Substitutions in an antibody Fv against a winged helix-turn-helix protein

The target was a winged helix-turn-helix domain-containing protein from Eubacteriales.

Target sequence: MWGIELHTNSEISLARQIFLSLRKRILTGEILPGEPLPSTRELAKGLGTSRNTVCDAYDMLLTEGFIISRQGAPSRVAEGLHMIPGSTGSTQNTEKPSP

Starting Fv, numbered sequentially along each chain: VH: QVQLVQSGAEVKKPGASVKVSCKASGYTFTGDDISWVRQAPGQGLEWMGVIYSLGDTDYAQKLQGRVTMTTDTSTSTAYMELRSLRSDDTAVYYCARWDDYGMDVWGQGTTVTVSS VL: DIQMTQSPSSLSASVGDRVTITCRASEDIVRMLSWYQQKPGKAPKLLIYAGKKLLTGVPSRFSGSGSGTDFTLTISSLQPEDFATYYCQQDDDKSTFGQGTKLEIK

Predicted starting complex, target first:
């Protein structure tokens, strides 16, 4: 689901693996500003991991400013993000980052 | 004004099926999950299952095989069908929007009475 | 399925009292627990999610605590509108409600 691949024998926690994968997709423009993420329940089911693990990953994304969350709405990619590299967050200069 | 409006009360005989509708008003079924919860007279809340925004489902083990949850995104309506009804299926059936905060918007409830 | 056990099943209290309702999960659910209030003839109302986080618009006299298997809802000073039935719900693996705690006027 979402092209996320989890490795249980890695030094990186499952929560951090989900965080890094989603952050990469946000910064490369695979998920655009304002687009909704799946619910933590749906993503946990799709990845075969605990809901708490997905919640930790979403909390990391929220804390780092990659998503916004509010009651009554799905979590969404934050507006005005600085893209990887050479990108700006301005609407006049918004570009998808080059991989 | 987000609302969930459910279909009207039903009276059914044992062995029949019931299909309850739940129509969203003030938003559309994108990115959110719809859960169904029932409550028998004088009893507590019983989680029945969820239909996820992408169309997959999870059901309470007790109801597995008897329940089907679907959505029609063109009408922003969720459906719950319970088959092979028994008298202990008599309850008020609620739909609820289930965001990551919890079930924050509930329908008004649909009374289903199963009697011979 | 994860079982949720509430205690007590009912209690009587007066306006102004502090009350505590507990909920125990049969498995470690970390913080995946919510609290709901239900009045007769009405749909439940979400109060608290993630064990302790208060929903916007819920009065600050409500608080949640606990993690793992043992969780507590506290109402610090009861108001007339708080007499209702309260349910906990685990939200870690599928979902399960507790059996409810009826809070009545003494």
């Amino acid at each position: 689901m979402w092209g996320i691949e989890l490795h249980t024998n890695s030094e990186i926690s499952l929560a951090r693996q989900i965080f890094l994968s989603l952050r990469k997709r946000i910064l490369t423009g695979e998920i655009l500003p304002g687009e909704p993420l799946p619910s933590t329940r749906e993503l946990a089911k799709g990845l075969g991991t605990s809901r708490n693990t997905v919640c930790d990953a979403y909390d990391m994304l929220l804390t780092e400013g990659f998503i916004i969350s509010r009651q009554g709405a799905p979590s969404r990619v934050a507006e005005g993000l600085h893209m990887i590299p050479g990108s700006t967050g301005s609407t006049q200069n918004t570009e998808k980052p080059s991989p | 004004q987000v609302q969930l409006v459910q279909s009207g009360a039903e009276v059914k005989k044992p062995g029949a099926s019931v299909k309850v509708s739940c129509k969203a008003s003030g938003y559309t079924f994108t990115g959110d999950d719809i859960s169904w919860v029932r409550q028998a007279p004088g009893q507590g809340l019983e989680w029945m299952g969820v239909i996820y925004s992408l169309g997959d489902t999870d059901y309470a083990q007790k109801l597995q095989g008897r329940v089907t949850m679907t959505t029609d995104t063109s009408t922003s309506t969720a459906y719950m069908e319970l088959r092979s009804l028994r008298s202990d299926d008599t309850a008020v059936y609620y739909c609820a929007r289930w965001d990551d905060y919890g079930m924050d918007v509930w329908g008004q409830g649909t009374t289903v009475t199963v009697s011979s | 399925d994860i079982q949720m056990t509430q205690s007590p099943s009912s209690l009587s209290a007066s306006v102004g009292d502090r009350v505590t309702i507990t909920c125990r999960a049969s498995e470690d659910i970390v913080r995946m627990l919510s609290w709901y209030q239900q009045k007769p003839g009405k749909a439940p109302k979400l109060l608290i999610y993630a064990g302790k986080k208060l929903l916007t618009g819920v009065p600050s006299r409500f608080s949640g605590s606990g993690s793992g298997t043992d969780f507590t809802l506290t109402i610090s000073s009861l108001q007339p509108e708080d007499f209702a039935t309260y349910y906990c719900q685990q939200d870690d693996d599928k979902s399960t409600f507790g059996q409810g705690t009826k809070l009545e006027i003494k």

All structures and changes in binding were computed, and none was checked by experiment.

(1) The VH D33Q, VL L55S variant was predicted to bind the target worse than the starting design. VH Asp33 had formed a salt bridge with target Arg41 and a hydrogen bond with Ser39, although it lay near the like-charged Glu42. VL Leu55 had rested against target Gln71. The variant could not be placed reliably, so its contacts were unknown. Glutamine cannot form a salt bridge and serine offers little packing surface, so either substitution could have been responsible.

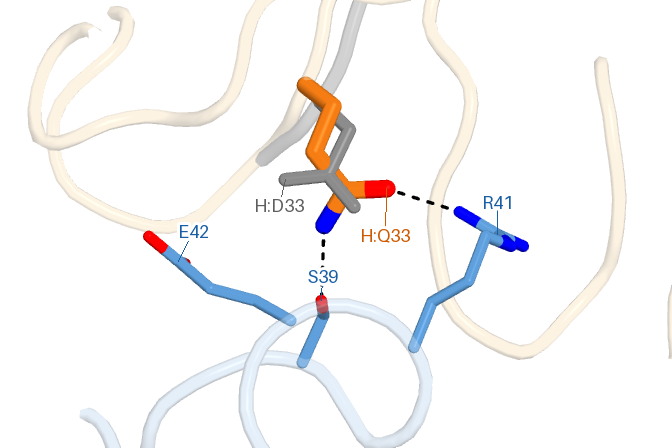
VH D33Q with target Ser39, Arg41 and Glu42, showing, as in all close-ups, the old side chain in gray, the new one in orange and target residues in blue. The close-ups each come from a single predicted structure, whose polar contacts are dashed; the text goes by what most predictions agree on, which may be fewer bonds.

(2) The binder bearing VH S53E and VL D91E was expected to stick to the target less well than the starting design. VH Ser53 had hydrogen-bonded to target Glu42, and glutamate replaced that bond with a close approach of negative charges. VL Glu91 kept the aspartate's salt bridges to target Arg41 and Arg51 and its backbone hydrogen bond to Arg51, but no longer packed against Arg41. Repulsion at Glu42 was a plausible cause, though the longer VL side chain may also have fitted less well.

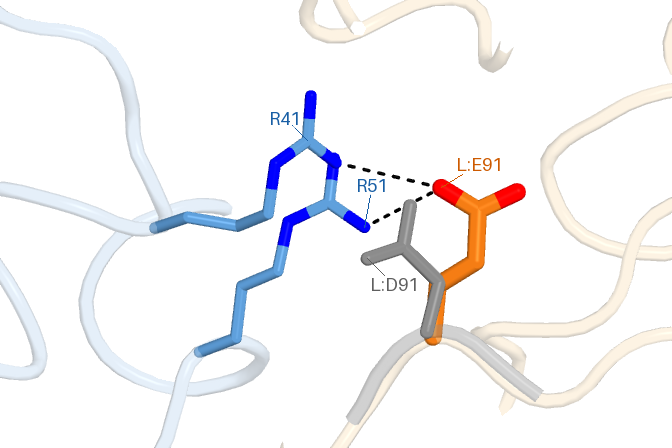
VL D91E with target Arg41 and Arg51.

(3) For VL D91S with VL D92L, the predicted outcome was a large loss of affinity, and no dependable model of the complex emerged. VL Asp91 had paired with target Arg41 and Arg51, whereas VL Asp92 had only grazed Arg51 and Asn52. Both substitutions removed negative charge from a loop facing a basic patch. The loss of Asp91, much the more engaged residue, probably mattered more.

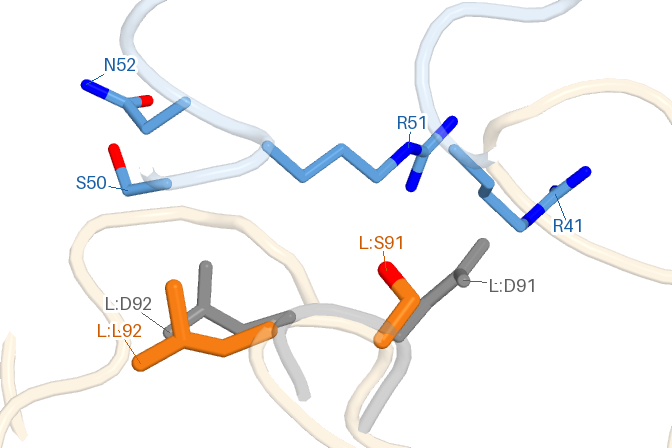
VL D91S and D92L, overlaid on the earlier design's pose, with target Arg41, Ser50, Arg51 and Asn52.

(4) Carrying VH R97A and VL D91P, the binder was predicted to attach far less firmly than the starting design, and its position on the target was uncertain. VH Arg97 had packed against target Gly72 and hydrogen-bonded to its backbone, which an alanine side chain cannot do. Proline at VL 91 removed the carboxylate that paired with the target arginines and may also have distorted CDR-L3. Both variants lacking an acid here had fared much worse, which suggested that the charge was important.

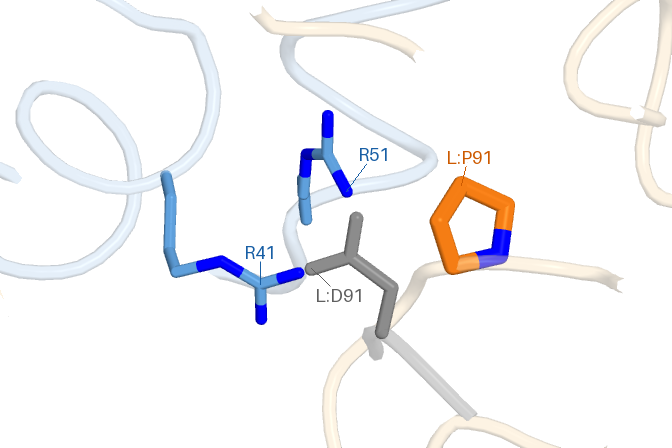
VL D91P with target Arg41 and Arg51.

(5) The binder bearing VH Y101D and VH G102R underperformed the starting design in the prediction. VH Tyr101 had hydrogen-bonded to target Ser69 and lain against Arg70 and Gln71. Aspartate instead formed a salt bridge with target Arg51, while VH Asp100 lost its own. VH Arg102 packed against target Gln71, where the glycine had only brushed Arg41. New backbone hydrogen bonds linked VH Thr57 to target Lys45 and VH Asp100 to target Arg41, but VH Arg97 lost hold of target Gly72. The new charges appeared to redistribute the CDR-H3 contacts without strengthening them.

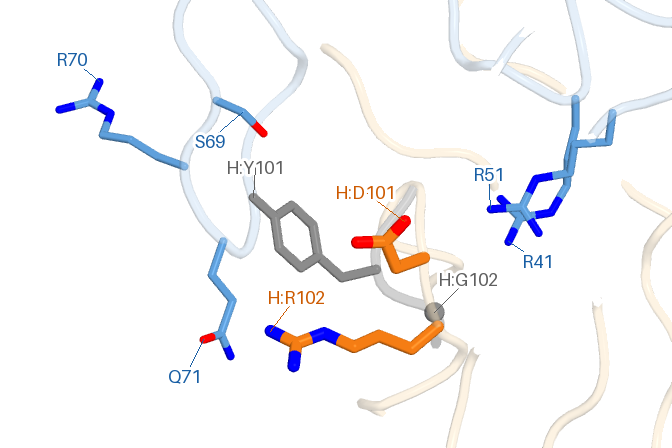
VH Y101D and G102R with target Arg41, Arg51, Ser69, Arg70 and Gln71.

(6) The calculations suggested that the VH Y52V, VH T57D variant bound much less strongly than the starting design, and they gave no trustworthy pose. The ring of VH Tyr52 had spanned Arg41, Glu42 and Lys45 on a target helix, while VH Thr57 had scarcely reached Lys45. Valine was probably too short to cover that surface, and an added acid near the lysine evidently did not rescue the variant.

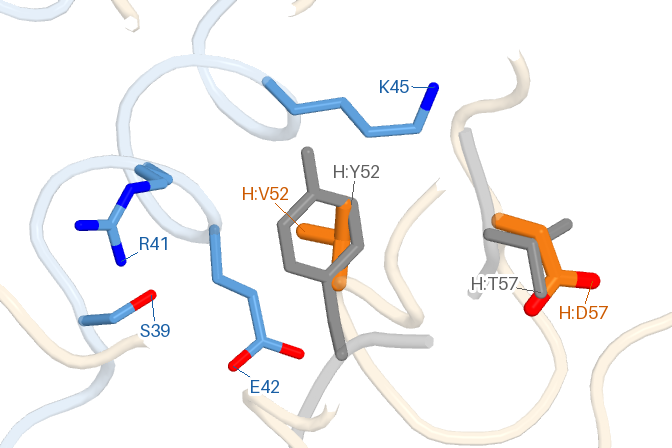
VH Y52V and T57D, overlaid on the earlier design's pose, with target Ser39, Arg41, Glu42 and Lys45.

(7) The VL V30N, VL M32F variant was predicted to bind better and became the best design so far. VL Asn30 packed against target Asn52, as valine had. VL Phe32 kept the methionine's contacts with target Arg51 and Cys55 and also reached Asn52. A broad, rigid ring may have covered this helical surface more fully, while asparagine offered a polar neighbor to Asn52. Their contributions were not separated, and both were carried forward.

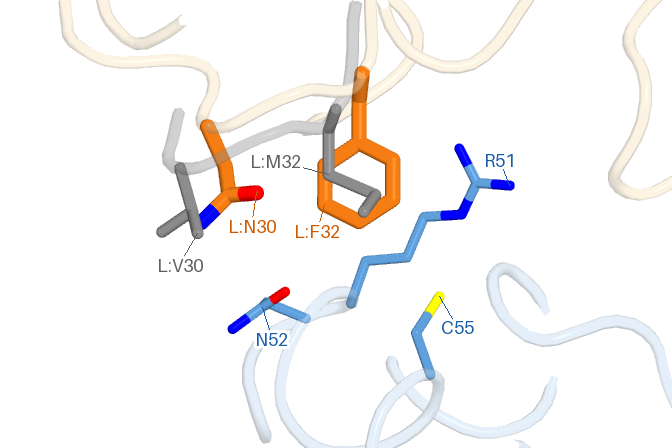
VL M32F and V30N with target Arg51, Asn52 and Cys55.

(8) The binder bearing VH L54N and VH W98G was expected to stick less well than the best design so far. VH Asn54 still packed against target Glu42, with a side-chain hydrogen bond in place of the leucine's backbone one. VH Trp98 had packed against target Arg41 and bonded to it through its backbone, whereas glycine made no lasting contact. VH Ser99 was not involved in this design, whose VH Asp99 lost its hydrogen bonds to target Arg41 and Gly72. VH Asp56 also lost its salt bridge to target Lys45, although VL Arg31 gained one to target Asp59. Exchanging the indole for a flexible glycine probably loosened CDR-H3.

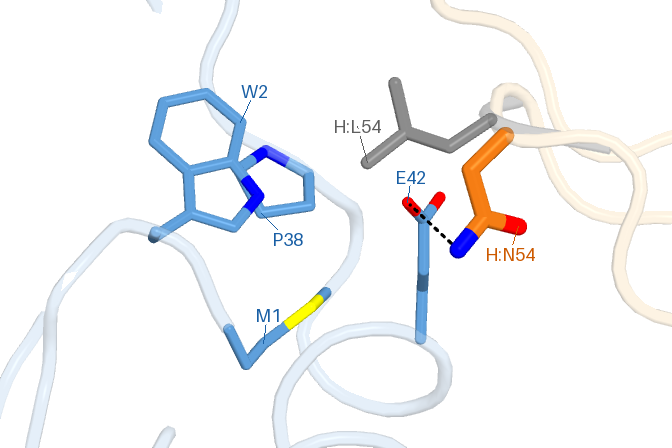
VH L54N with target Met1, Trp2, Pro38 and Glu42.

(9) For VH L54F with VL L55Y, the predicted outcome was essentially no change in affinity from the best design so far, and neither substitution was kept. VH Phe54 preserved the leucine's packing and backbone hydrogen bond with target Glu42 and extended to Trp2, Leu37 and Pro38. VL Tyr55 lay against target Gln71, as leucine had. Both sites seemed to accommodate a ring, but the contacts did not explain why the wider packing brought no gain.

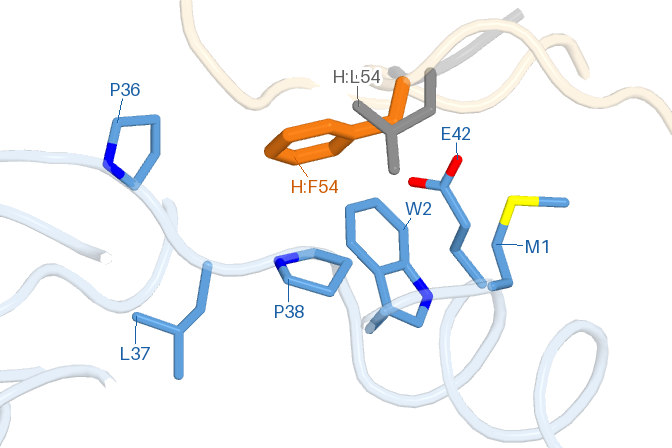
VH L54F with target Met1, Trp2, Pro36, Leu37, Pro38 and Glu42.

(10) Carrying VH Y52F and VH G55E, the binder was predicted to attach about as firmly as the best design so far, which was retained. VH Phe52 covered target Arg41, Glu42 and Lys45 just as tyrosine had, suggesting that the ring mattered more than the hydroxyl. VH Glu55, like the glycine, made only marginal contact with target Glu42, which may explain why its charge was tolerated. VH Asp58 lost its salt bridge to target Lys45 without an evident net cost.

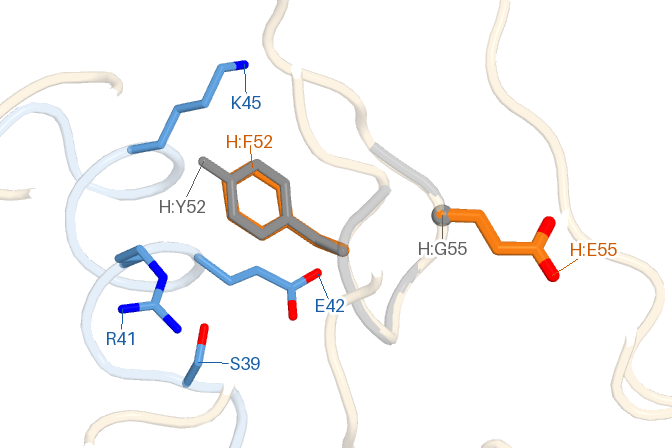
VH Y52F and G55E with target Ser39, Arg41, Glu42 and Lys45.

(11) The binder bearing VH Y52N and VH W98N fell far short of the best design so far in the prediction, and its binding mode was unresolved. VH Tyr52 and VH Trp98 had both packed against target Arg41, with the tyrosine also covering Glu42 and Lys45. Aromatic rings suit the flat guanidinium group and long aliphatic stem of arginine, and small polar amides were probably poor replacements.

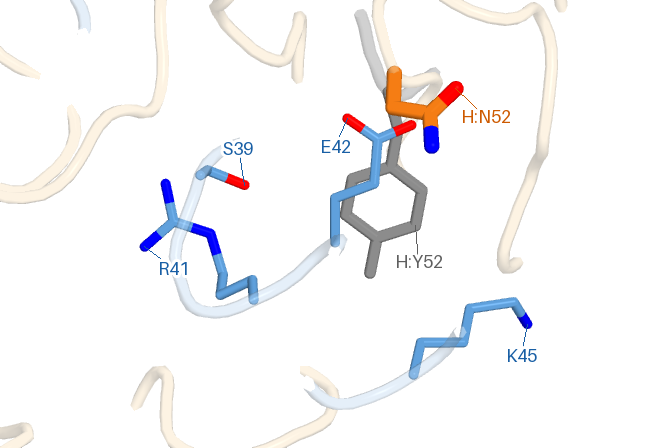
VH Y52N, overlaid on the earlier design's pose, with target Ser39, Arg41, Glu42 and Lys45.

(12) The VH Y52L, VH D58Y variant appeared in the calculations to bind much less strongly than the best design so far. VH Leu52 still packed against target Arg41 and Glu42 but no longer reached Lys45. VH Tyr58 touched that lysine but could not reproduce the aspartate's salt bridge. A new salt bridge between VL Arg31 and target Asp56 did not compensate. Because variant 10 had tolerated losing the VH Asp58 bridge, the missing ring at VH 52 was the likelier cause.

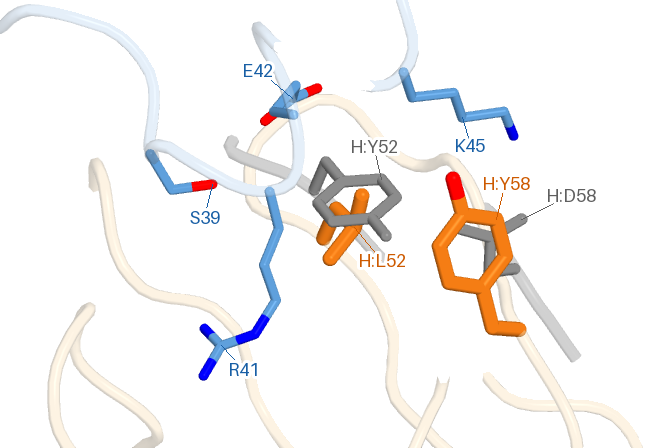
VH Y52L and D58Y with target Ser39, Arg41, Glu42 and Lys45.

(13) The VH D32Y, VH Y101S variant was predicted to bind better than the best design so far and replaced it. VH Asp32 had only skimmed target Pro74, whereas tyrosine packed along Gly72, Ala73 and Pro74 and hydrogen-bonded to the Gly72 backbone. VH Ser101 gave up the former tyrosine's packing against target Arg70 and Gln71 and also bonded to the Gly72 backbone. VL Tyr49, a framework residue, gained packing and a hydrogen bond with target Gln71. VH Asp99 now packed against target Gly72 instead of bonding to it, VH Arg97 stopped packing there, and VH Trp98 lost its backbone bond to target Arg41. The new ring and the smaller residue at VH 101 may together have let this target loop settle more closely against the Fv.

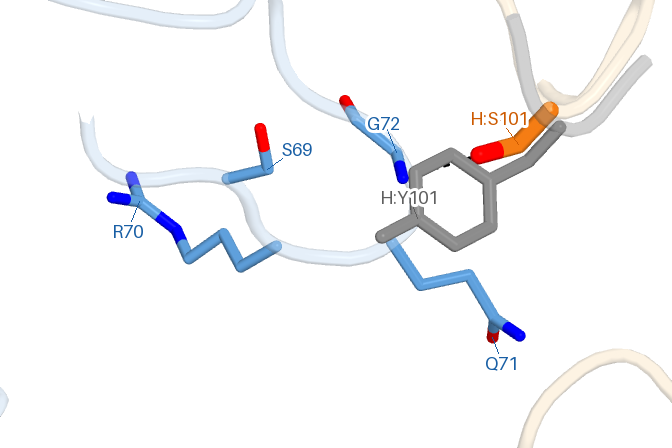
VH Y101S with target Ser69, Arg70, Gln71 and Gly72.

(14) The binder bearing VH G31W and VH D99S was expected to stick better than the best design so far, and both substitutions were carried forward. VH Gly31 had been barely within reach of target Pro36, Leu37 and Pro74. Tryptophan packed against Pro36, Pro74 and Arg76, whose rings and long side chain suit an indole. VH Ser99 kept the backbone hydrogen bond to target Arg41 but not the aspartate's packing against Gly72. VH Leu54 lost contact with target Met1 and Pro38, and VH Arg97 lost its bond to target Gly72. The added aromatic surface plausibly outweighed these losses, though it was not tested alone.

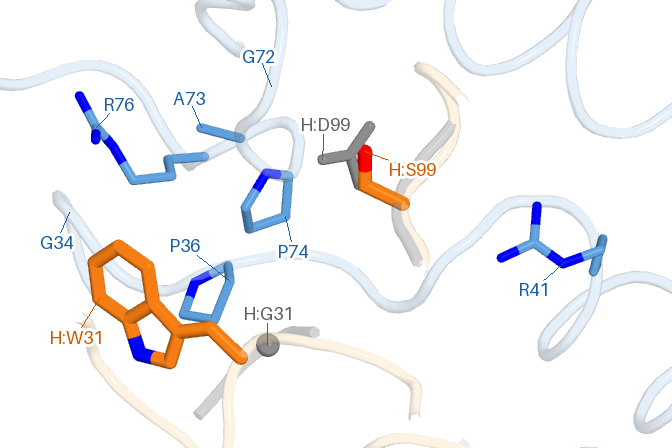
VH G31W and D99S with target Gly34, Pro36, Arg41, Gly72, Ala73, Pro74 and Arg76.

(15) For VH Y52K with VL F32T, the predicted outcome was a large loss of affinity relative to the best design so far, with no reliable placement on the target. VH Tyr52 had covered target Arg41, Glu42 and Lys45, and VL Phe32 had covered target Arg51, Asn52 and Cys55. Lysine would bring positive charge near Arg41 and Lys45, while threonine was probably too small to replace the phenyl ring.

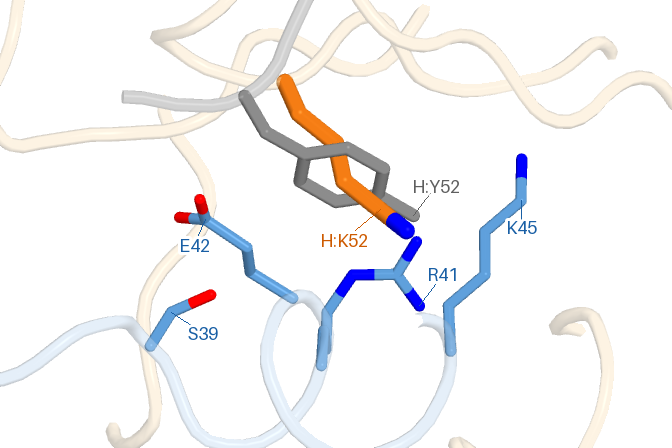
VH Y52K with target Ser39, Arg41, Glu42 and Lys45.

(16) Carrying VH S101R and VL F32L, the binder was predicted to attach far less firmly than the best design so far. VH Arg101 exchanged the serine's hydrogen bond to the target Gly72 backbone for one to Ser69, and it packed against Gln71. VL Leu32 kept contact with target Arg51 and Asn52 but not Cys55. VL Tyr49 lost its contacts with target Gln71, and VL Arg31 lost a hydrogen bond to target Asn52, although VH Asp100 gained a backbone bond to target Arg51. The bulky arginine may have displaced VL Tyr49, while leucine covered less of the helix.

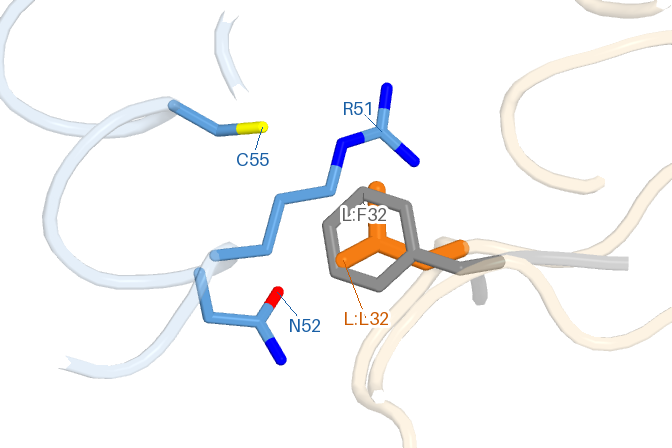
VL F32L with target Arg51, Asn52 and Cys55.

The best design overall was variant 14, which combined VH G31W, D32Y, D99S and Y101S with VL V30N and M32F. Its interface was modelled with confidence, and it was predicted to bind far better than the starting design.

Final sequence: VH: QVQLVQSGAEVKKPGASVKVSCKASGYTFTWYDISWVRQAPGQGLEWMGVIYSLGDTDYAQKLQGRVTMTTDTSTSTAYMELRSLRSDDTAVYYCARWSDSGMDVWGQGTTVTVSS VL: DIQMTQSPSSLSASVGDRVTITCRASEDINRFLSWYQQKPGKAPKLLIYAGKKLLTGVPSRFSGSGSGTDFTLTISSLQPEDFATYYCQQDDDKSTFGQGTKLEIK

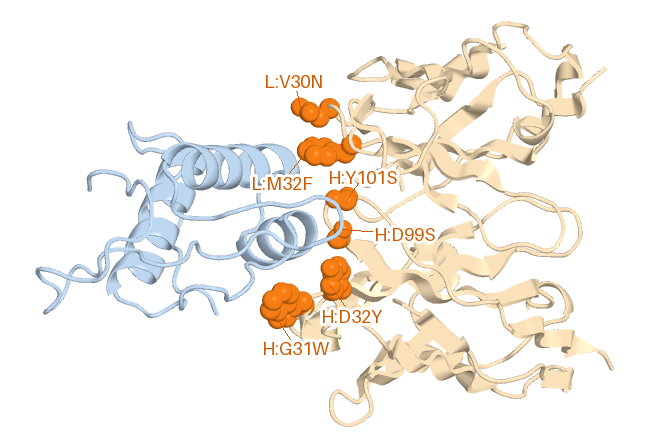
The whole final complex, with the target in pale blue, the binder in pale orange and the side chains that differ from the start as orange spheres.

Because all substitutions were made in pairs, the preferences at single positions remained inferences. The predictions favored acids facing the target's basic residues: VH Asp33 at Arg41, VL Asp91 at Arg41 and Arg51, VH Asp100 at Arg51, and VH Asp56 and Asp58 at Lys45, although the Asp58 salt bridge seemed dispensable. They also favored aromatic rings over the target helices, with tyrosine or phenylalanine at VH 52, tryptophan at VH 98 and phenylalanine at VL 32. On the target loops, they favored VH Trp31 and Tyr32 around Pro74, a small hydrogen-bonding serine at VH 101 beside Gly72, and leucine or tyrosine at VL 55 against Gln71. The changes they disfavored were removing the acid at VH 33 or VL 91, replacing the rings at VH 52, VH 98 or VL 32 with non-aromatic side chains, placing an acid at VH 53 beside target Glu42, and introducing either charge at VH 101.